# Substitutions in a helical minibinder against a Megamonas capsid protein

The starting design is an 80-residue minibinder that lays its first and third helices against a capsid protein from Megamonas.

Target: MSRVNVKRVIVSPKFRQVYTVTRTKGHYEKGKFILDEPIKFDISGVITVATAKEVNMIPEGDRINGAMVFYSLVPLHTTTNNPNAISDIIEWQNNKYKIMQVNPWIDYGYYQAVAVRMEGY

Starting binder: SMTLAEKIQDLKDFFENFESLFFLGQAPYLEPKDQRRMERAFRKMKREFERLMAEKTERGIRRGKRLITRFLRELERAAQ

Predicted starting complex, target first:
Amino acid sequence: MSRVNVKRVIVSPKFRQVYTVTRTKGHYEKGKFILDEPIKFDISGVITVATAKEVNMIPEGDRINGAMVFYSLVPLHTTTNNPNAISDIIEWQNNKYKIMQVNPWIDYGYYQAVAVRMEGY
Amino acid sequence: SMTLAEKIQDLKDFFENFESLFFLGQAPYLEPKDQRRMERAFRKMKREFERLMAEKTERGIRRGKRLITRFLRELERAAQ
Repeated sequence: MSRVNVKRVIVSPKFRQVYTVTRTKGHYEKGKFILDEPIKFDISGVITVATAKEVNMIPEGDRINGAMVFYSLVPLHTTTNNPNAISDIIEWQNNKYKIMQVNPWIDYGYYQAVAVRMEGY
Repeated sequence: SMTLAEKIQDLKDFFENFESLFFLGQAPYLEPKDQRRMERAFRKMKREFERLMAEKTERGIRRGKRLITRFLRELERAAQ
């Protein structure tokens, strides 16, 4: 057996929660990047608090509002991992989170997204 | 392709994330009795996993993956 597959745990009714993703893509016109209309869709997956190690993946200036980890079977976007998009915004339990880092665990069947709460400056 | 050392580190990094996923979820996964049983099983698996990674061999990687897969099957059964 060459692969470990976590996806059934992530989508299990006993482990998963639903969260909403707002995704904004863009395109170039005459050298200027133009944002398209955002889209919204739901993802079902596991949500955890961020560990100290995961918080350390976030730039120091962005850490002040708390961090959560959102697990997904499909890719989530940052400007680093998708040049035609801005970071996805997650809505969960009446808070908004900006995705800061996505770790692809593709060989294990999932993505790990570390996100910071946007409100409370 | 990855070297043996890179494969070992990749599997160890995954295991660390899987541990966080399992213990830090924001909803109860299982009935309390089943959760305690699975947590004990996880800790036993972790000790053996660490021993297997310390072998620094392809055999250790294969057995480590098999160990985790067995745990996942048990967890899925407990969650049904």

All structures here, and every verdict on whether binding rises, falls or holds, are computed rather than measured.

Binder helix 1 supplies most of the interface. Its Phe14 sits among target Val4, Val6, Trp105, Tyr108 and Tyr110, and its Leu21 meets target Ile10, Val46 and Tyr71. Nearby, binder Asn17 hydrogen-bonds to target Tyr71 and Tyr110, and binder Glu16 forms a salt bridge with target Lys53. Helix 3 follows the target's N-terminal stretch from Val4 to Phe15.

## 1. D10F

Judged against the starting design, D10F is predicted to confer greatly diminished binding. Binder Asp10, in helix 1, hydrogen-bonds to target Tyr108. Phenylalanine cannot make that bond and needs more room, either of which could explain the loss. The mutant has no reliable modelled placement, so its contacts are unknown.

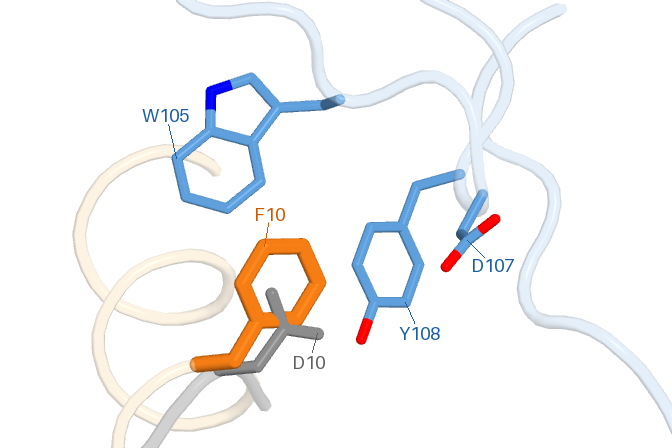
D10F beside target Trp105, Asp107 and Tyr108, with the old side chain gray, the new one orange and target residues blue. The close-ups each come from a single predicted structure, whose polar contacts are dashed; the description keeps to bonds found in a majority of the models.

## 2. S20N/K44R

S20N/K44R yields a binder expected to grip the target about as firmly as the starting design. In helix 1, Ser20 only brushes target Thr48 and Thr51, and the longer asparagine adds equally faint contact with target Glu54 and Tyr71. Binder position 44, in helix 2, makes no lasting contact as lysine or arginine. Neither substitution is kept.

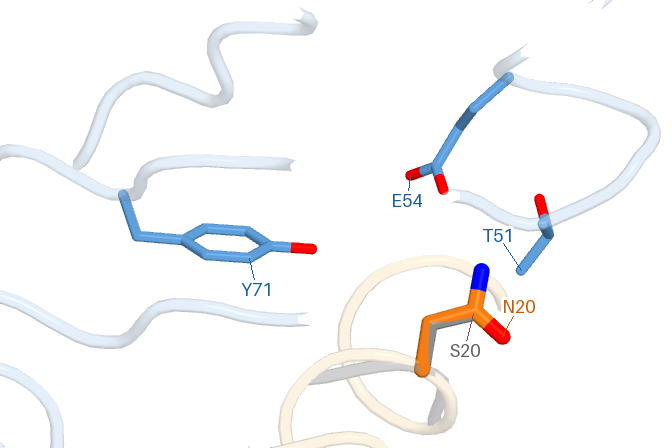
S20N with target Thr51, Glu54 and Tyr71.

## 3. L21F/I68M

Carrying L21F/I68M, the binder is predicted to be much weaker than the starting design. Binder Leu21 rests on target Ile10, Val46 and Tyr71, while Ile68 in helix 3 covers target Val4. Both replacements are hydrophobic, yet no dependable bound arrangement emerges. Shape may therefore matter at one or both sites, but this pair cannot show which.

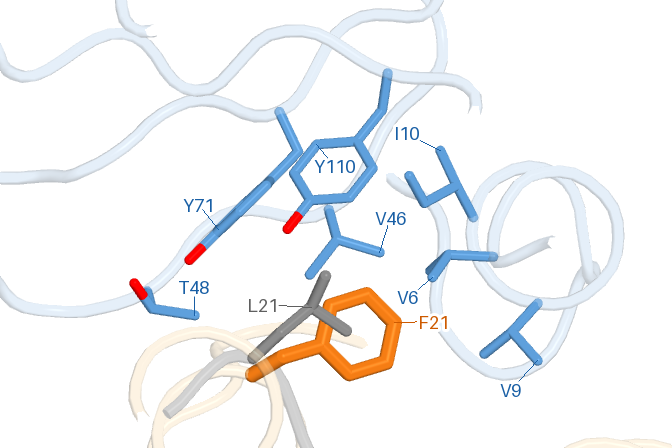
L21F among target Val6, Val9, Ile10, Val46, Thr48, Tyr71 and Tyr110.

## 4. F18L/Y29G

In mutant F18L/Y29G, predicted binding is greatly enhanced over the starting design. Both positions lie in helix 1. Binder Phe18 lies against target Val6, which the smaller leucine only grazes. Binder Tyr29 leans on target Phe15, whereas Gly29 makes a backbone-to-backbone hydrogen bond with target Lys14. Removing the ring plausibly lets the main chain approach.

Elsewhere, binder Phe22 reaches target Phe15, binder Asp13 forms a salt bridge with target Lys53, and binder Asn17 switches a hydrogen bond from target Tyr71 to Gln112. Some packing on target Ile10 and Thr48 is lost. Neither substitution can be credited from this comparison alone, and the double mutant becomes the current lead.

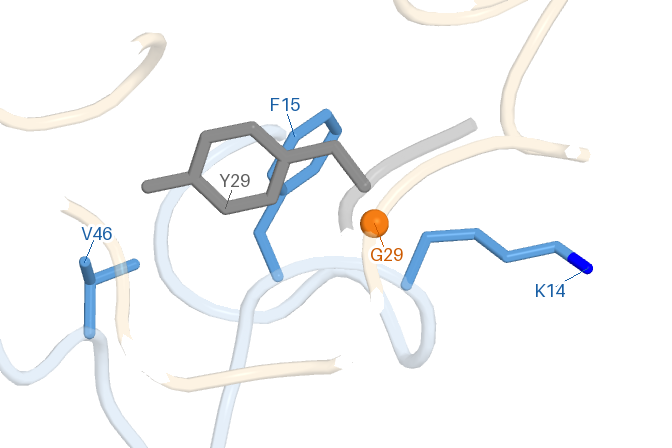
Y29G near target Lys14, Phe15 and Val46.

## 5. L24M/K65F

Against the current lead, L24M/K65F confers sharply diminished computed binding. Leu24 in binder helix 1 contacts target Thr48, and Lys65 in helix 3 lies against target Val4, presumably through its hydrocarbon stem. The mutant cannot be placed with confidence. A rigid ring may suit position 65 poorly, or flexible methionine may fit worse than branched leucine; the two effects are not separated.

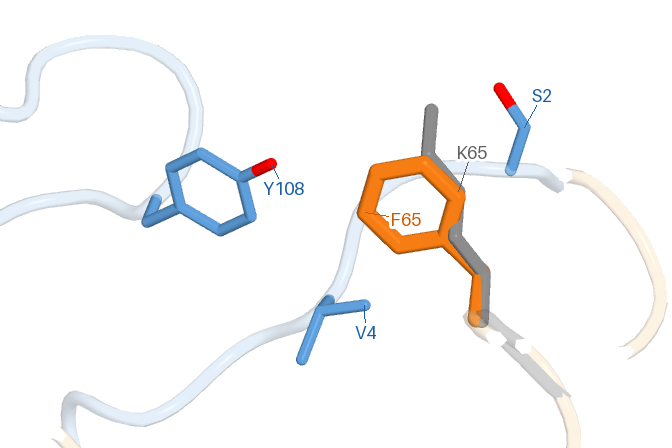
K65F with target Ser2, Val4 and Tyr108, the mutant laid onto the earlier design's pose.

## 6. L75I

L75I yields a binder predicted to hold the target far less firmly than the current lead. Leu75, in helix 3, spans target Val9 and Phe15, but isoleucine keeps only Phe15. Binder Asp13 also loses target Trp105, and binder Gln26 loses its packing on target Ile47 and Met68. Gains such as binder Phe22 on target Val9 do not compensate. Since the two side chains are isomers, branching closer to the backbone is the likely problem.

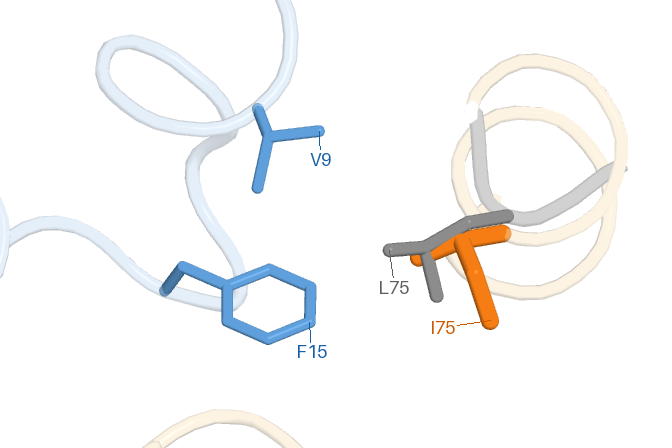
L75I with target Val9 and Phe15.

## 7. L75K/E76D

With L75K/E76D, the binder is expected to be far weaker than the current lead. Lysine puts a charge where binder Leu75 meets the nonpolar target Val9 and Phe15. Aspartate shortens binder Glu76, which lies along target Arg8 and forms a salt bridge with it. Either could unseat helix 3, though the mutant gives no trustworthy complex to inspect.

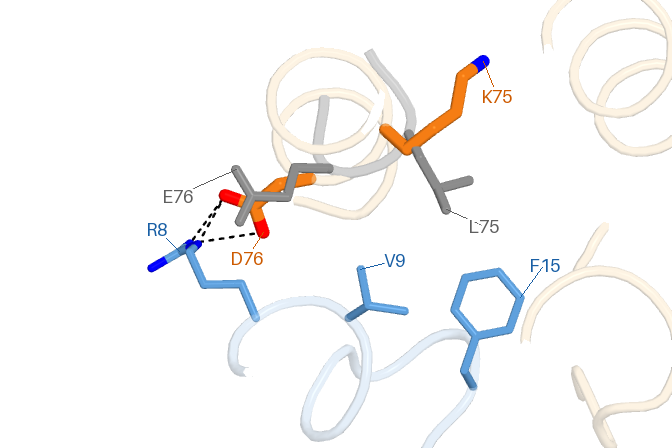
L75K and E76D near target Arg8, Val9 and Phe15.

## 8. I8V/L18F

Mutant I8V/L18F shows enhanced predicted binding and becomes the current lead. Binder position 8, in helix 1, has no persistent target contact before or after. The restored Phe18 again presses on target Val6. Binder Asn17 moves its hydrogen bond from target Gln112 back to Tyr71, while the binder's Asp13 salt bridge and Phe22 contact with target Phe15 disappear.

Better coverage of target Val6 is a reasonable explanation. It also suggests that Y29G, which stays, drove the gain in mutant 4.

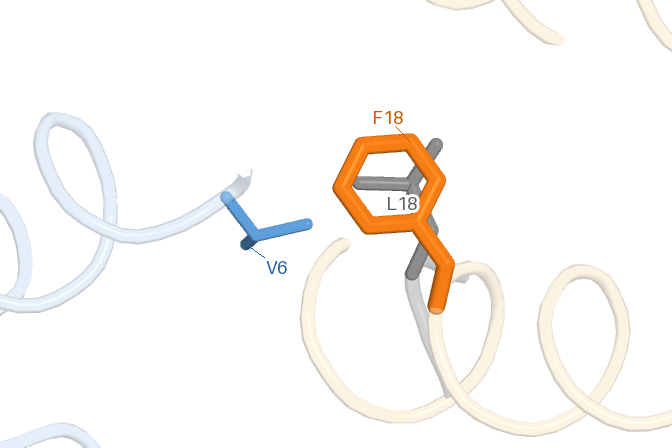
L18F beside target Val6.

## 9. L11F/T69N

Relative to the current lead, L11F/T69N is predicted to diminish binding greatly. In helix 1, Phe11 contacts target Tyr108 as leucine does. In helix 3, Thr69 hardly reaches the target, while Asn69 hydrogen-bonds to the backbone of target Arg3 and touches Val4. Binder Asn17 also gains a bond to target Glu54.

However, binder Asp10 loses its hydrogen bond to target Tyr108, and binder Asp13 leaves target Trp105. The bulkier Phe11 may disturb these neighbours, although it is not tested alone.

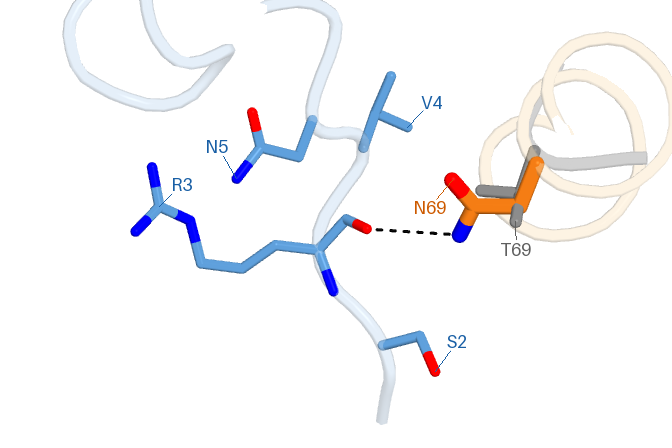
T69N alongside target Ser2, Arg3, Val4 and Asn5.

## 10. Q26M

Q26M yields a binder modelled to grip more firmly than the current lead, and it is carried forward. Gln26, late in helix 1, makes backbone hydrogen bonds with target Gln17 and Ile47 and rests against target Ile47, Thr48 and Trp92. Methionine occupies a different patch, formed by target Val9, Ile10 and Phe15.

Binder Leu72 now reaches target Val9 too. In exchange, binder Gly29 and Leu30 let go of target Lys14, and binder Asp10 comes near the like-charged target Asp107. Burying the hydrophobic patch seems to outweigh these costs.

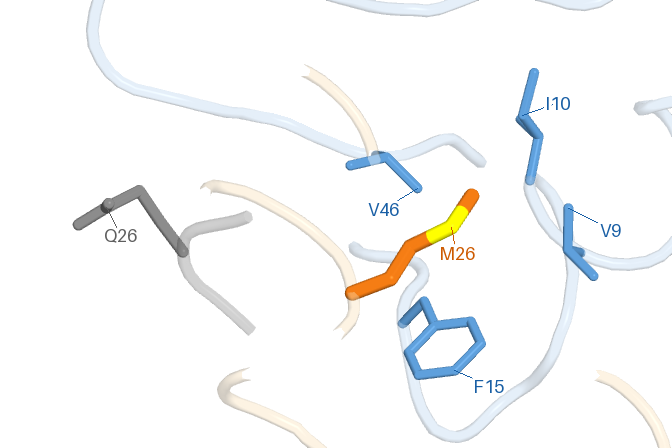
Q26M with target Val9, Ile10, Phe15 and Val46, the old binder laid onto the new pose.

## 11. F14W

Carrying F14W, the binder is predicted to be about as strong as the current lead. Tryptophan fills the same site among target Val4, Val6, Trp105, Tyr108 and Tyr110 and adds a hydrogen bond to Tyr110. Binder Asp13 and Ala79 lose contact with target Trp105 and Lys14, respectively, which may offset that bond. The site appears to accept either aromatic, and the binder keeps Phe14.

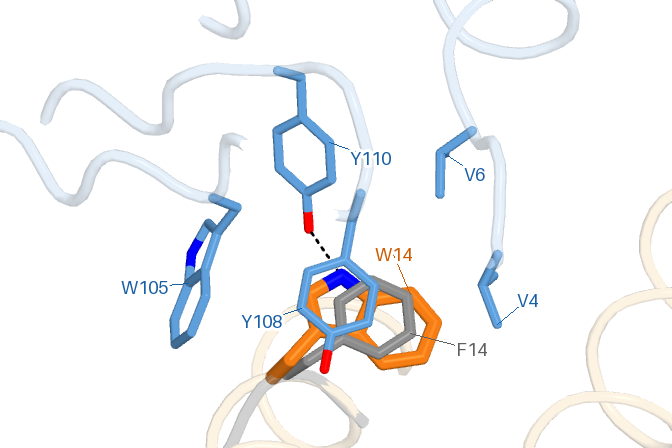
F14W among target Val4, Val6, Trp105, Tyr108 and Tyr110.

## 12. K65I/E76R

In mutant K65I/E76R, computed binding is essentially preserved, and the current lead stands. Binder Ile65 keeps the contact with target Val4 and adds Arg3. Further along helix 3, Arg76 replaces the salt bridge to target Arg8 with a like-charge pairing, yet lies against target Arg8 and Val9. Either that bridge contributes little or the added packing makes up for it.

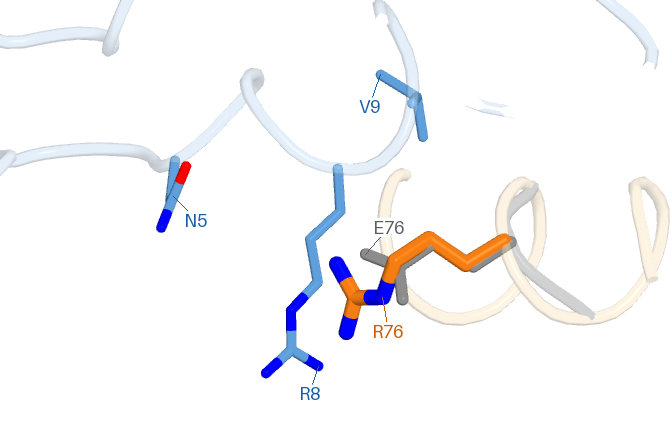
E76R near target Asn5, Arg8 and Val9.

## 13. M26L/T69N

Judged against the current lead, M26L/T69N confers no clear change in predicted binding and is not adopted. Binder Leu26 stays on target Val9 and Phe15, trading Ile10 for Val46. Binder Asn69 again bonds to the backbone of target Arg3, with no evident net benefit. Its tolerance here points toward L11F as the trouble in mutant 9, though the backgrounds differ.

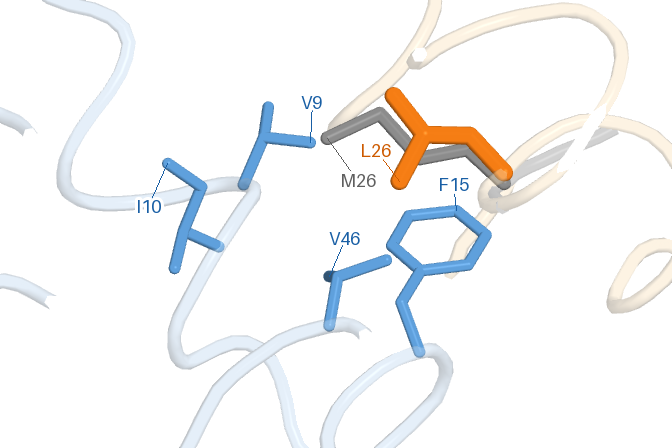
M26L with target Val9, Ile10, Phe15 and Val46.

## 14. A79I

A79I yields a binder expected to hold on about as firmly as the current lead. Near the end of helix 3, alanine and isoleucine both touch target Lys14 and Phe15. The extra bulk finds no new partner, which may be why it brings no advantage. The binder keeps Ala79.

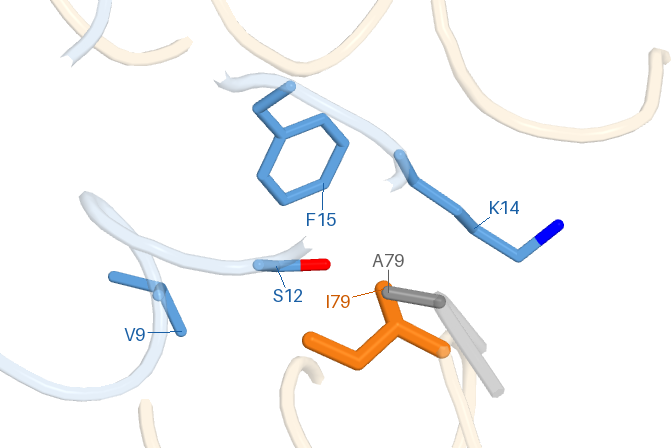
A79I beside target Val9, Ser12, Lys14 and Phe15.

## 15. M26I

With M26I, the binder's predicted strength is much the same as the current lead's. Like leucine, Ile26 contacts target Val9, Phe15 and Val46, although binder Leu72 and Leu75 lose target Val9 and Phe15, respectively. This position seems to need hydrophobic character more than one exact shape. Met26 stays.

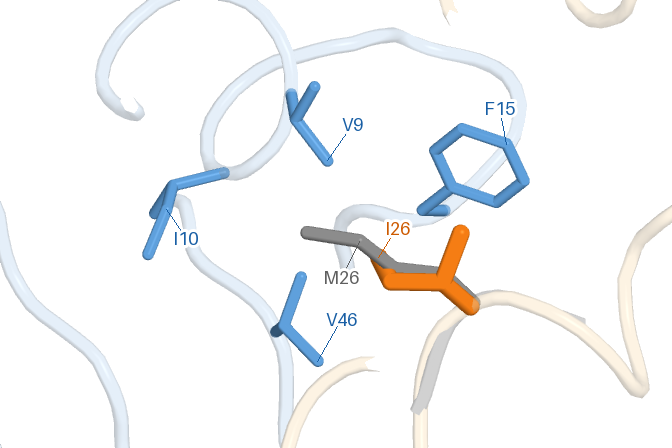
M26I with target Val9, Ile10, Phe15 and Val46.

## 16. V8I

Mutant V8I leaves modelled binding about level with the current lead, which retains Val8. Neither side chain engages the target consistently. Because this reversion isolates binder position 8, it supports the inference that L18F supplied the improvement in mutant 8.

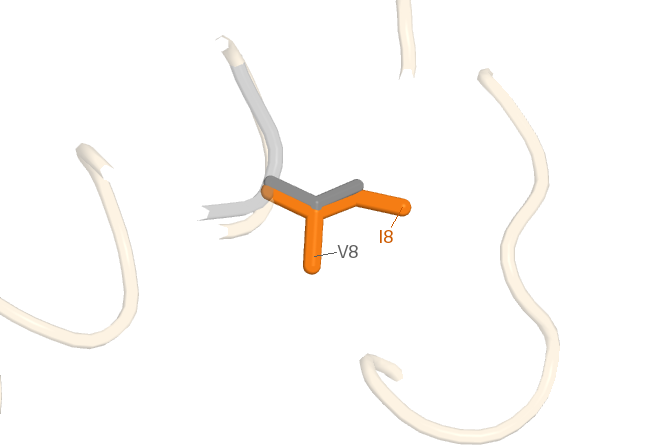
V8I, with no target residue close enough to be drawn.

## 17. L21F/L24K

Compared with the current lead, L21F/L24K confers diminished predicted binding. Binder Phe21 keeps target Ile10, Val46 and Tyr71 and adds Tyr110. Binder Leu24 rests on target Thr48 and Val49, whereas lysine touches Thr48 and Thr51 and hydrogen-bonds to the Val49 backbone.

Earlier in helix 1, Asp13 and Glu16 lose packing on target Trp105 and Lys53, respectively, so the substitutions may nudge the helix. Both mutants containing L21F fare worse, but each carries a second substitution.

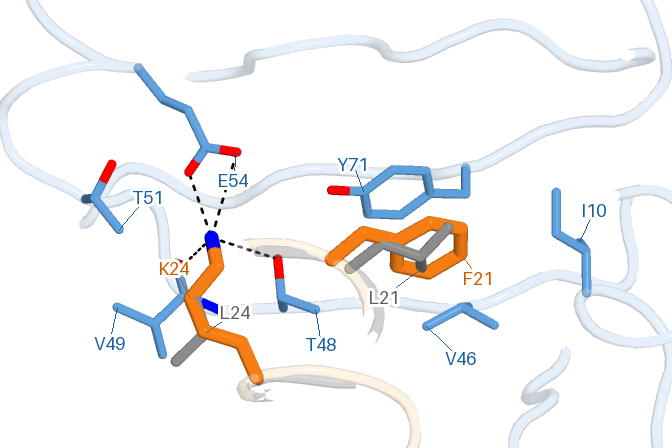
L21F and L24K with target Ile10, Val46, Thr48, Val49, Thr51, Glu54 and Tyr71.

## 18. L75W

Carrying L75W, the binder is predicted to be weaker than the current lead. Tryptophan still spans target Val9 and Phe15, but binder Leu21, Met26 and Leu72 lose target Ile10, Phe15 and Val9, respectively. The large ring probably keeps its own contacts at the expense of the surrounding hydrophobic cluster.

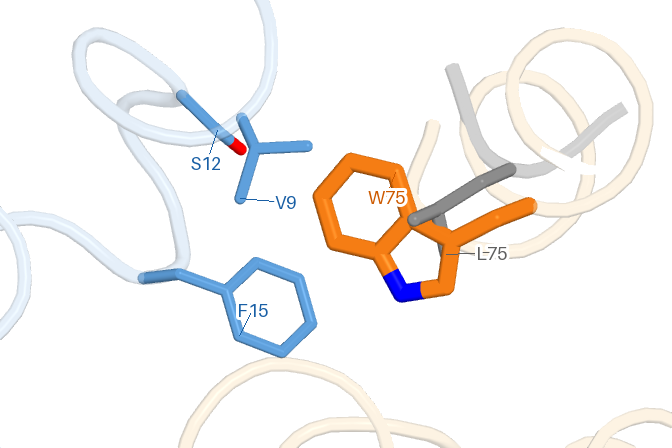
L75W near target Val9, Ser12 and Phe15.

## The best design and what this target wants

The best design is mutant 10, which carries I8V/Q26M/Y29G relative to the start. It is predicted to bind far better than the starting design, and its interface is modelled with confidence.

Final binder: SMTLAEKVQDLKDFFENFESLFFLGMAPGLEPKDQRRMERAFRKMKREFERLMAEKTERGIRRGKRLITRFLRELERAAQ

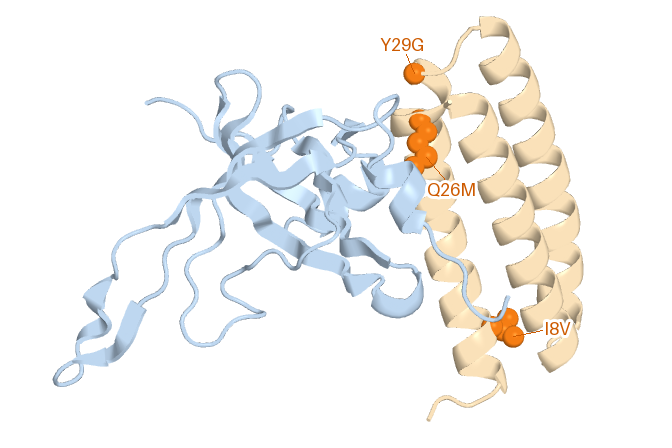
The final complex, with the target pale blue, the binder pale orange and side chains that differ from the start as orange spheres.

The predictions favor close hydrophobic coverage of target Val9, Ile10 and Phe15. On the binder, that means methionine, leucine or isoleucine at 26, supported by Leu72 and especially Leu75. Glycine appears preferable to tyrosine at 29, although that substitution is never tested alone.

Along binder helix 1, they favor phenylalanine or tryptophan at 14 for the target's aromatic site, phenylalanine at 18 over target Val6, and keeping leucine at 11, 21 and 24. Polar contacts border this packing: binder Asp10 with target Tyr108, binder Glu16 with target Lys53, and binder Asn17 with target Tyr71, Tyr110 and Gln112. Binder positions 8, 20, 44 and 79 show little response to the substitutions tried.

The predictions argue against phenylalanine at binder position 10 and isoleucine or tryptophan at 75. With less certainty, because they come in pairs with other substitutions, they also disfavor lysine at 75 and phenylalanine at 11, 21 or 65. A larger side chain or an extra hydrogen bond is no guarantee of better predicted binding here, so check what the neighbouring residues lose.